The target is a START-like domain-containing protein from Bacteroidota.

Target sequence: MGLKKFTGDFEINASKKMLYPYISTASGLSQWFADDVNINEDKEYNFIYDEEDHPAIMAGHRVNQFVKFEFPEEGEEDDPAYVEIHLDENELTQSMYMKVVDYSDFEDEQEQYEVWEGLINNLKEIVGG

Starting nanobody, numbered sequentially rather than by an antibody scheme: DVQLVESGGGLVQPGGSLRLSCAASGFTSRPSTLGWFRQAPGKEREFIGAILVINDATFYAISEKGRFTISRDNSKNTLYLQMNSLRPEDTAVYYCAKGTPFAIRNPERYRYWGQGTLVTVSS

In silico complex, binder last:
Amino acid sequence: MGLKKFTGDFEINASKKMLYPYISTASGLSQWFADDVNINEDKEYNFIYDEEDHPAIMAGHRVNQFVKFEFPEEGEEDDPAYVEIHLDENELTQSMYMKVVDYSDFEDEQEQYEVWEGLINNLKEIVGG
Amino acid sequence: DVQLVESGGGLVQPGGSLRLSCAASGFTSRPSTLGWFRQAPGKEREFIGAILVINDATFYAISEKGRFTISRDNSKNTLYLQMNSLRPEDTAVYYCAKGTPFAIRNPERYRYWGQGTLVTVSS
């Protein structure tokens, strides 16, 4: 069973500067995305759900623009699962968006969209947007 | 400590209805999925449906479409499974479970499981 790439865009009324700590820091991610998040001395992330560890590597980032997390225990060593979150502004509408790319074994794209929508709506309530 | 306790199982005639309950305790309402599974004798565990706690979105196995309804009561921290038009092949032990927001159909992403409640559909 191979991994599949999901892409979803989610409008959120908050600036890139406001949002970036919520997608990049342990304390920020812990508020909406996971039960807890820890970062060790080697800058390795651990996302925790129900007391289970999900180790991750921040494989890419640009301040106020995007993060990418790879999950080496999810997928193959040379084809790991990953999540990218991009903070985009549509200049014509002045709308802010979170673009999510989710490369995983999740099968149903519509269900995956509903999960991400739920998580991001929770973030909207936290940031007032 | 997270605990899940199912109740409401029993004997029911074909065509009947039954509502199962799952009392959940020992956790906060963090991003999670609550699911229902069942296992008939000699068969593998089967996904029935799930609810995403954040927004109460529901997901169902295609085979159970239209007969079963998942709901929950936030004030009692209770998950329900309403089963209608029951058939003998619905005879199984029914389990509720709690997992990550992305668990949905994947039992490997559910960490906490109840002990199960037996449903027997027989004349």
């Amino acid at each position: 069973m191979g991994l599949k790439k999901f892409t979803g865009d989610f409008e959120i009324n908050a600036s890139k500067k406001m949002l970036y700590p919520y997608i990049s820091t342990a304390s920020g991610l812990s508020q909406w995305f996971a039960d807890d998040v820890n970062i060790n001395e080697d800058k390795e992330y651990n996302f925790i759900y129900d007391e289970e560890d999900h180790p991750a590597i921040m494989a890419g980032h640009r301040v106020n623009q995007f993060v990418k997390f790879e999950f080496p225990e999810e997928g193959e060593e040379d084809d790991p699962a990953y999540v990218e979150i991009h903070l985009d502004e549509n200049e014509l509408t002045q709308s802010m968006y979170m673009k999510v790319v989710d490369y995983s074994d999740f099968e149903d794209e519509q269900e995956q969209y509903e999960v991400w929508e739920g998580l991001i709506n929770n973030l909207k309530e936290i940031v007032g947007g | 400590d997270v605990q899940l306790v199912e109740s409401g199982g029993g004997l029911v005639q074909p065509g009947g209805s039954l509502r199962l309950s799952c009392a959940a305790s020992g956790f906060t309402s963090r991003p999670s999925t609550l699911g229902w599974f069942r296992q008939a004798p000699g068969k593998e565990r089967e996904f029935i449906g799930a609810i995403l706690v954040i927004n109460d979105a529901t997901f169902y196995a295609i085979s159970e479409k239209g007969r079963f309804t998942i709901s929950r009561d936030n004030s009692k921290n209770t998950l329900y499974l309403q089963m209608n038009s029951l058939r003998p092949e619905d005879t199984a032990v029914y389990y509720c479970a709690k997992g990550t927001p992305f668990a949905i159909r994947n039992p490997e992403r559910y960490r906490y499981w109840g002990q199960g409640t037996l449903v027997t559909v027989s004349s």

The structures and binding effects described here, however reasonable they seem, are computed rather than measured.

The first candidate carries Pro31→Arg in the binder's CDR1, where proline rests against target Leu119. The substitution is predicted to boost affinity greatly. Arginine keeps that contact, lies against target Trp32, Phe33 and Ala34, and hydrogen-bonds to the backbone of Ser30, Gln31 and Ala34. Nearby, binder Ser29 gains a hydrogen bond to target Asp35, while binder Arg30 gives up some contacts. The longer side chain probably fills space that proline cannot reach. This candidate becomes the parent, the design on which further substitutions are made.

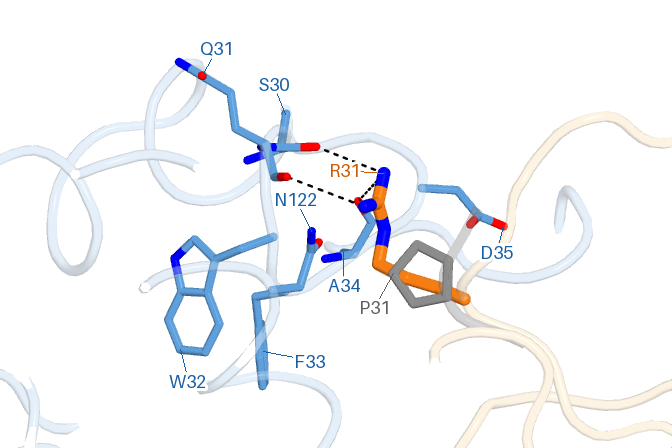
Pro31→Arg, with the old side chain in gray, the new one in orange, and target residues including Trp32, Phe33 and Ala34 in blue. Here and below, any dashes link polar atoms that lie close in one sampled model; only those that persist from model to model count as bonds in the text.

Phe59→Thr/Pro101→Phe alters a CDR2 residue lying against target Glu111 and Glu114 and a CDR3 residue touching target Tyr49. The predicted effect on binding, judged against the parent, is a large reduction. No reliable bound arrangement emerges. Losing one aromatic ring or replacing a loop-stiffening proline with another could each be responsible.

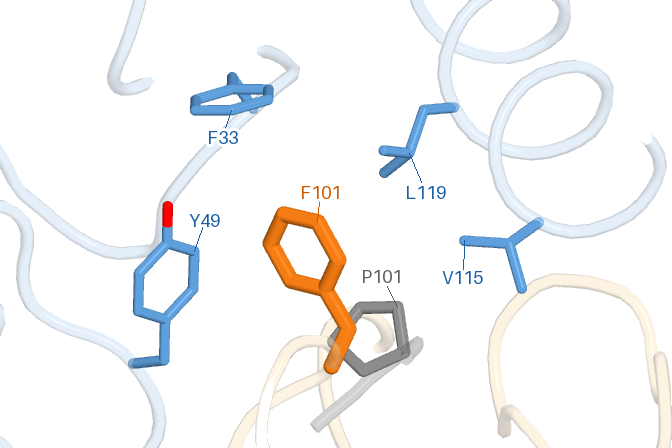
Pro101→Phe beside target Phe33, Tyr49, Val115 and Leu119.

Asn106→Ser changes a CDR3 residue that has no consistent contact with the target. It leaves the binder's modelled hold looser than the parent's. Serine makes no lasting contact either, so the contacts do not explain the loss.

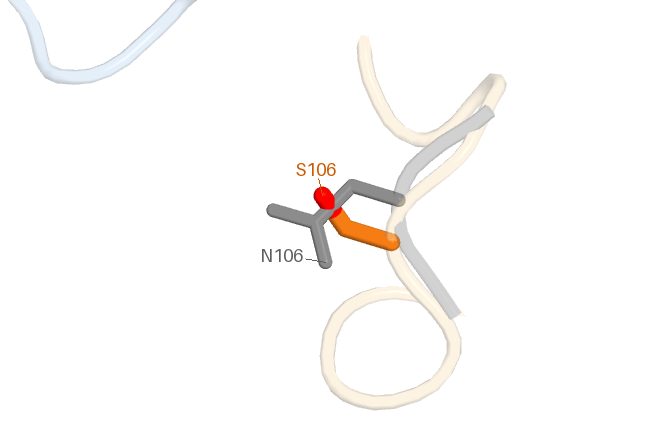
Asn106→Ser, with no target residue near enough to show.

Ser29→Arg replaces the CDR1 serine that hydrogen-bonds to target Asp35. In predicted binding, the advantage goes to the parent. Arginine lies against Asp35 and bonds to its backbone but forms no salt bridge, suggesting that a nearby opposite charge is of little use without suitable geometry.

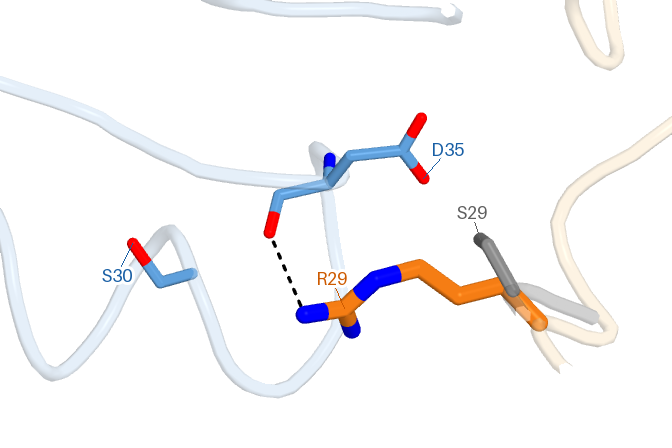
Ser29→Arg beside target Ser30 and Asp35.

Phe102→Tyr/Arg111→Tyr changes two CDR3 residues. The phenylalanine sits among target Phe106, Val115, Trp116 and Leu119, while the arginine bonds to the backbone of target Asp50 and pairs with Glu52. Together the substitutions severely compromise predicted affinity, and the binder cannot be placed with confidence. Burying a hydroxyl among hydrophobic residues may be costly, as may losing a salt bridge, but the effects are not separated.

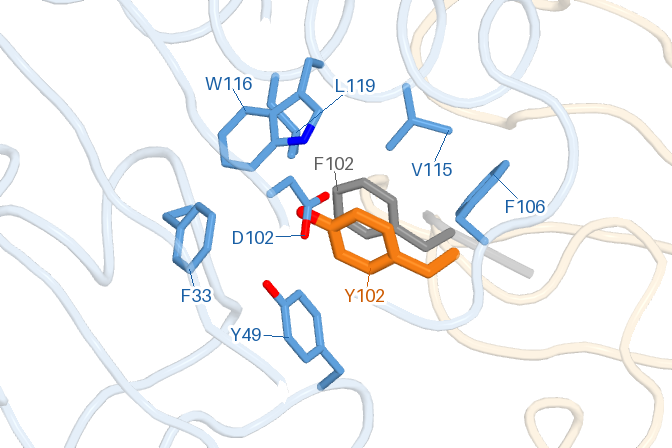
Phe102→Tyr among target residues including Phe106, Val115, Trp116 and Leu119.

Phe59→His/Gly99→Asn replaces the ring beside target Glu111 and Glu114, along with a CDR3 glycine that grazes target Asp50. The computed effect on binding is a large reduction from the parent. There is no dependable model of the complex, although one possibility is that the loop needs glycine's small size or backbone freedom.

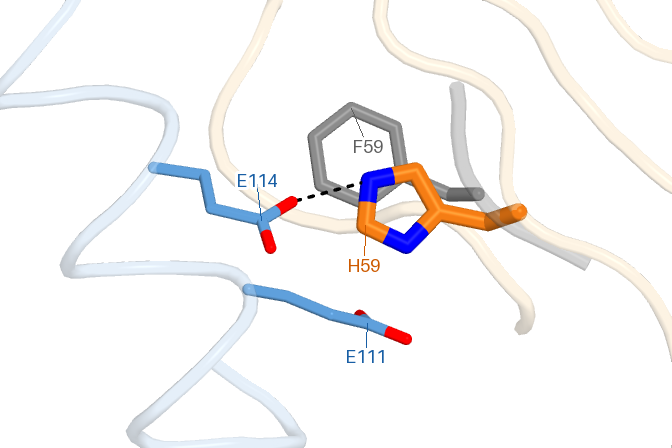
Phe59→His beside target Glu111 and Glu114.

Arg31→Asn/Ile104→Leu shortens the residue that reaches target Ser30 through Ala34 and Leu119, and reshapes a CDR3 contact with target Phe106 and Val115. The pair leaves the predicted hold looser than the parent's. Asparagine makes only a hydrogen bond to the backbone of target Trp32. Leucine keeps Val115, but both it and binder Phe102 lose touch with target Phe106. Thinner packing at either site could account for the result.

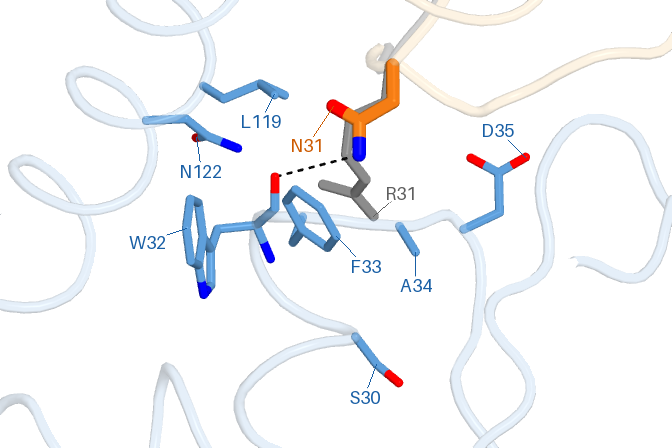
Arg31→Asn near target Trp32, Phe33, Ala34 and Leu119.

Gly99→Asp/Arg109→Tyr alters the glycine at the edge of target Asp50 and a CDR3 arginine that forms a salt bridge with target Asp105. Predicted binding favors the parent by a wide margin, and no convincing complex is obtained. Both changes make the binder more negative near acidic target residues, which is probably unfavorable, though crowding at position 99 could also contribute.

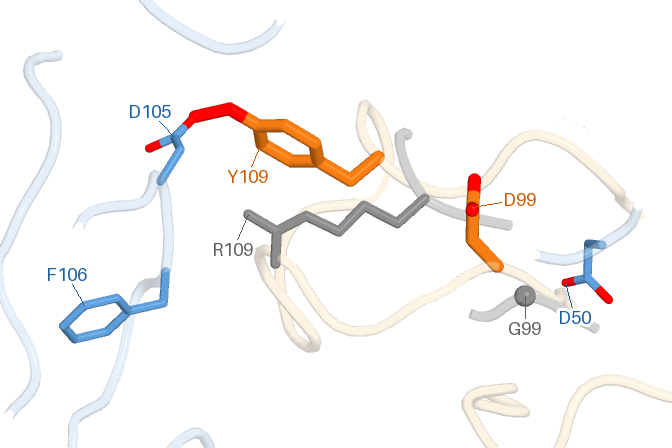
Gly99→Asp/Arg109→Tyr with target Asp50, Asp105 and Phe106.

Arg31→Gly removes the side chain that engages target Ser30 through Ala34 and Leu119. The substitution is expected to compromise affinity. Glycine has no persistent contact, and new hydrogen bonds from binder Arg30 and Thr100 apparently fail to compensate. Because this change is made alone, it supports the value of a substantial side chain at position 31.

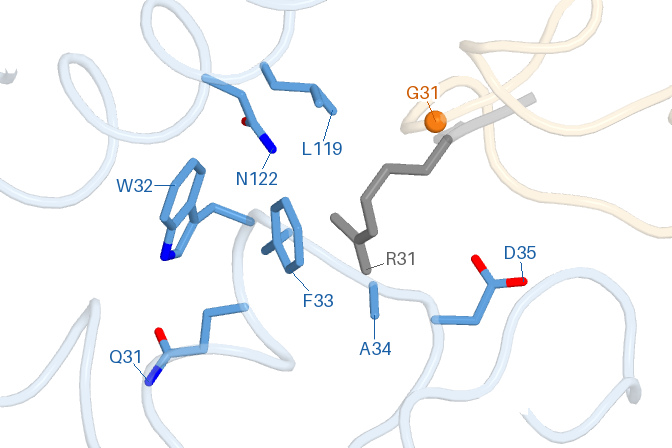
Arg31→Gly near target Trp32, Phe33, Ala34 and Leu119.

Ser29→Lys/Tyr112→Asn replaces the serine bonded to target Asp35 and a CDR3 tyrosine that leans on target Asp50 and bonds to its backbone. Judged against the parent, the effect is a large reduction in predicted binding. Lysine finds no stable partner, asparagine scarcely reaches Asp50, and binder Arg111 no longer packs against that residue. These losses seem to outweigh a new salt bridge between binder Arg31 and target Asp35.

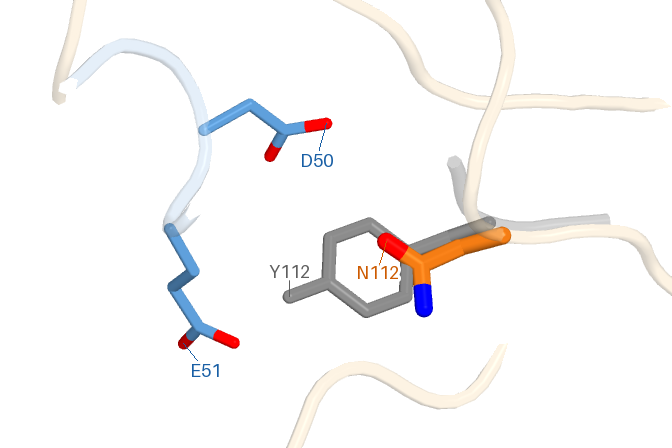
Tyr112→Asn beside target Asp50 and Glu51.

Arg31→Phe/Ala57→Lys exchanges the arginine lying along target Ser30 through Ala34 and Leu119, together with a CDR2 alanine that just brushes target Glu114. The pair leaves the modelled hold tighter than the parent's. Phenylalanine nestles among target Trp32, Ala34, Asp35, Tyr49 and Leu119, and lysine forms a salt bridge with Glu114. Binder Phe102 also gains target Phe33, although binder Arg111 loses its contacts with target Asp50 and its salt bridge to Glu52. Aromatic packing, the new charge pair or both may supply the gain. This candidate becomes the parent.

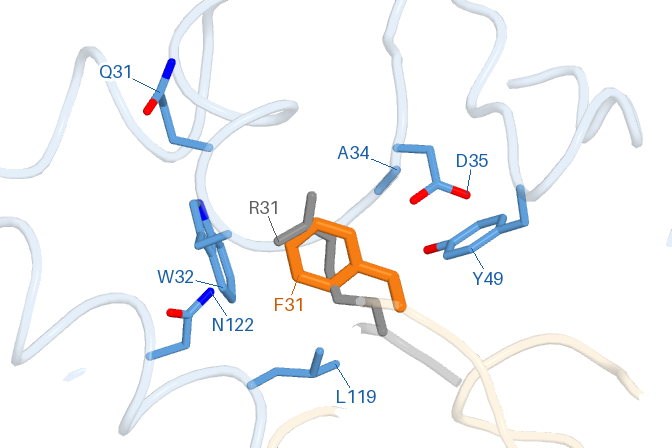
Arg31→Phe among target residues including Trp32, Ala34, Tyr49 and Leu119.

Phe31→Tyr/Lys57→Ala adds a hydroxyl to the ring between target Trp32, Tyr49 and Leu119, and removes the lysine paired with target Glu114. In computed binding, the parent has a large advantage. Tyrosine retains the ring's contacts and adds hydrogen bonds to target Asn122 and the backbone of target Gln31, while alanine hardly reaches Glu114. The missing salt bridge is a plausible cause, but the hydroxyl may also cost more to strip of water than its bonds repay.

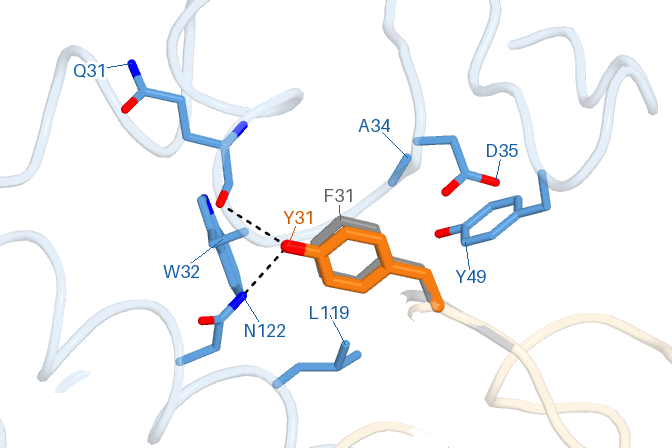
Phe31→Tyr near target Gln31, Trp32, Tyr49 and Asn122.

Phe102→Val/Ile104→Tyr changes two residues that share target Phe106 and Val115, the phenylalanine also touching target Phe33, Trp116 and Leu119. The substitutions are predicted to compromise affinity severely, and the binder's position becomes uncertain. Valine probably underfills the hydrophobic patch, while tyrosine may be too bulky for the neighboring site.

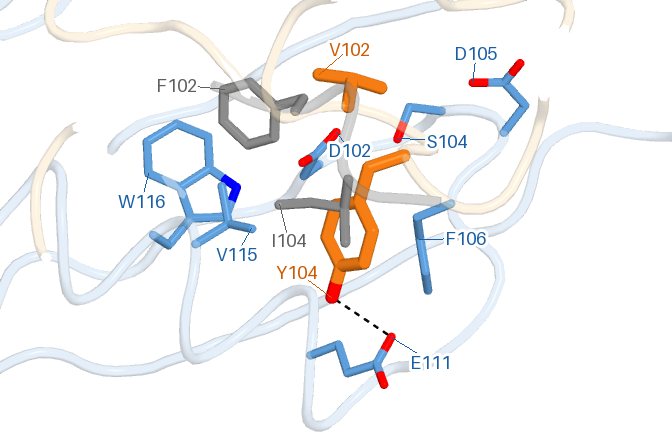
Phe102→Val/Ile104→Tyr near target Phe106, Val115 and Trp116.

Phe102→Asn alone replaces the ring contacting target Phe33, Phe106, Val115, Trp116 and Leu119. The expected effect on binding, relative to the parent, is a large reduction. Asparagine only skims target Gln112 and Val115, and binder Ile104 loses target Phe106. A small polar amide appears unable to stand in for a ring in this hydrophobic cluster.

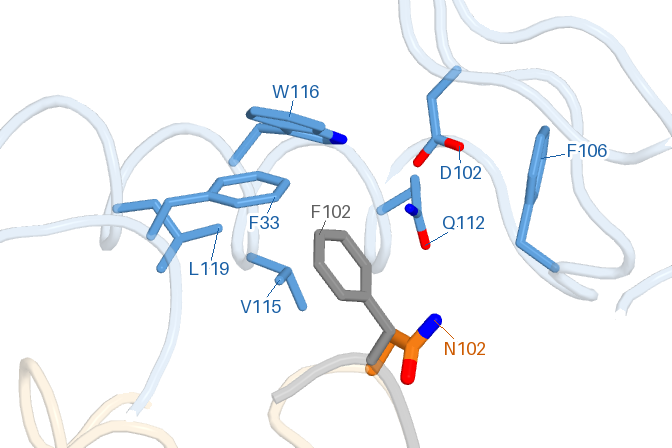
Phe102→Asn near target Phe33, Phe106, Gln112, Val115 and Trp116.

Ile104→Lys/Asn106→Lys replaces the isoleucine against target Phe106 and Val115 and an asparagine that, in this parent, lightly touches target Asp105 and Glu107. The predicted hold is left looser. Binder Lys106 gains a salt bridge with target Asp105, and Lys104 touches target Glu111 and Val115 and bonds to Gln112. However, binder positions 102 and 104 both lose target Phe106, suggesting that the added polar contacts do not repay the lost hydrophobic packing.

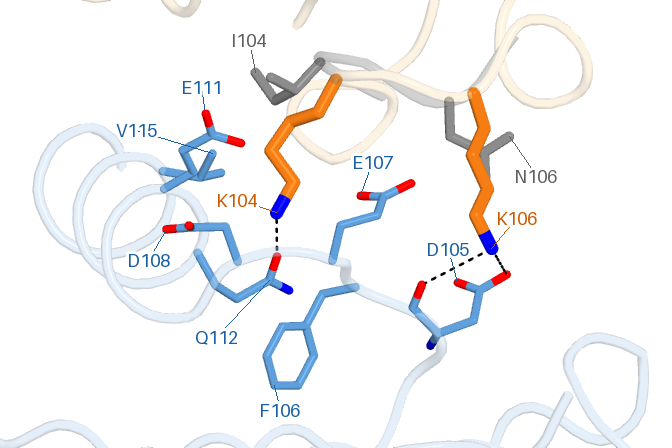
Ile104→Lys/Asn106→Lys near target Asp105, Phe106, Glu107, Glu111 and Gln112.

Phe31→Pro restores the starting residue in place of the ring touching target Trp32, Ala34, Asp35, Tyr49 and Leu119. The advantage in modelled binding lies with the parent. Proline reaches only Leu119, and binder Phe102 loses target Phe33, although binder Arg111 recovers contacts with target Asp50. With Lys57 held constant, this comparison favors phenylalanine over proline, probably because it fills the site better.

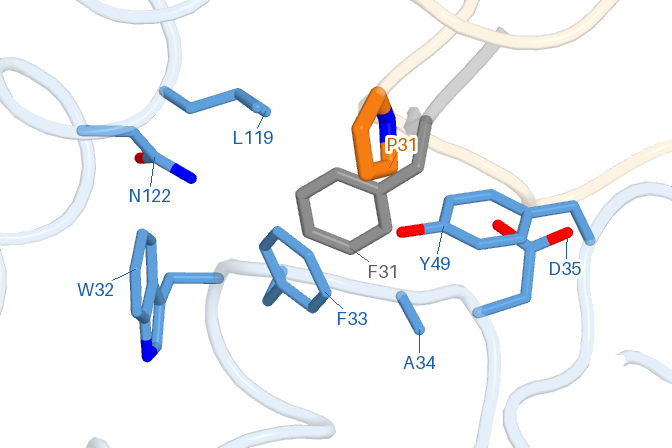
Phe31→Pro near target Trp32, Phe33, Tyr49 and Leu119.

Phe59→His, now on its own, changes the ring resting on target Glu111 and Glu114. The substitution compromises predicted affinity. Histidine touches the same glutamates, and binder Ile104 gains a contact with Glu111, so the contacts offer no clear explanation.

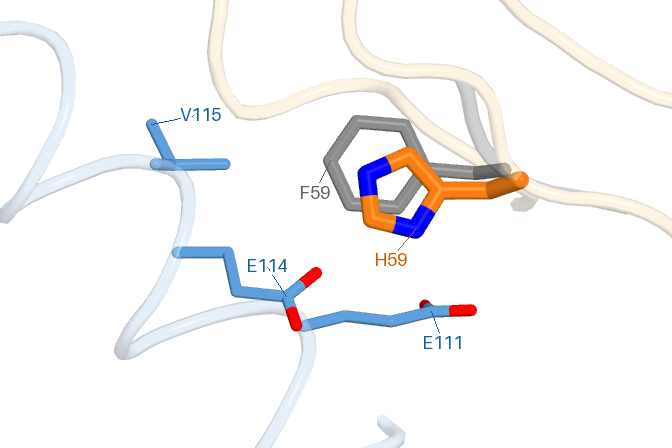
Phe59→His beside target Glu111, Glu114 and Val115.

Phe31→Arg/Arg111→Tyr replaces the ring among target Trp32, Tyr49 and Leu119 and an arginine that now merely rests on target Glu52. The computed effect on binding, judged against the parent, is a reduction. Arg31 forms a salt bridge with target Asp35, and Tyr111 keeps Glu52 while hydrogen-bonding to target His54. Yet position 31 loses Trp32 and Tyr49, and binder Phe102 loses target Phe33. Reduced aromatic packing may be the cause, though neither substitution is isolated.

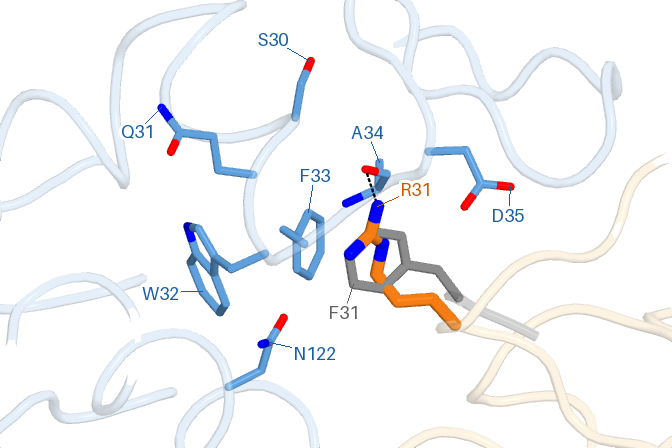
Phe31→Arg near target Trp32, Phe33, Ala34 and Asp35.

The best design overall carries Pro31→Phe/Ala57→Lys relative to the starting nanobody. It is predicted to bind far better than the start, and its interface is modelled with confidence.

Final sequence: DVQLVESGGGLVQPGGSLRLSCAASGFTSRFSTLGWFRQAPGKEREFIGAILVINDKTFYAISEKGRFTISRDNSKNTLYLQMNSLRPEDTAVYYCAKGTPFAIRNPERYRYWGQGTLVTVSS

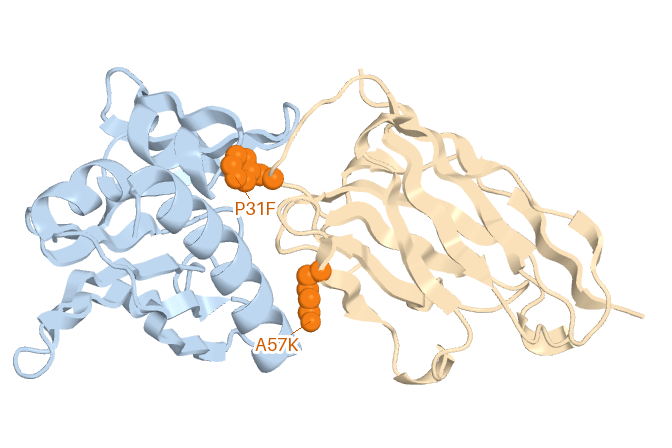
The final complex, with the target in pale blue, the binder in pale orange, and the Pro31→Phe/Ala57→Lys side chains as orange spheres.

The predictions favor a binder with a well-filled hydrophobic center. Binder Phe102 covers target Phe33, Phe106, Val115, Trp116 and Leu119, with binder Pro101 and Ile104 alongside. Position 31 is best given a large side chain: arginine serves, and phenylalanine, reaching target Trp32 and Tyr49, does better when accompanied by Lys57. Phenylalanine is also preferred to histidine at binder position 59.

Around this center, the favored design meets an acidic rim with positive charges. Binder Lys57, Lys98, Arg105 and Arg109 pair with target Glu114, Asp50, Glu111 and Asp105, respectively, though none was tested alone. Binder Ser29 and Tyr112 add hydrogen bonds to target Asp35 and the backbone of Asp50.

The predictions disfavor small side chains at binder positions 31 and 102, long basic residues at 29, serine at 106, and polar contacts bought at the expense of hydrophobic packing. They also suggest keeping binder Gly99, Pro101 and Ile104, although that evidence comes only from paired substitutions.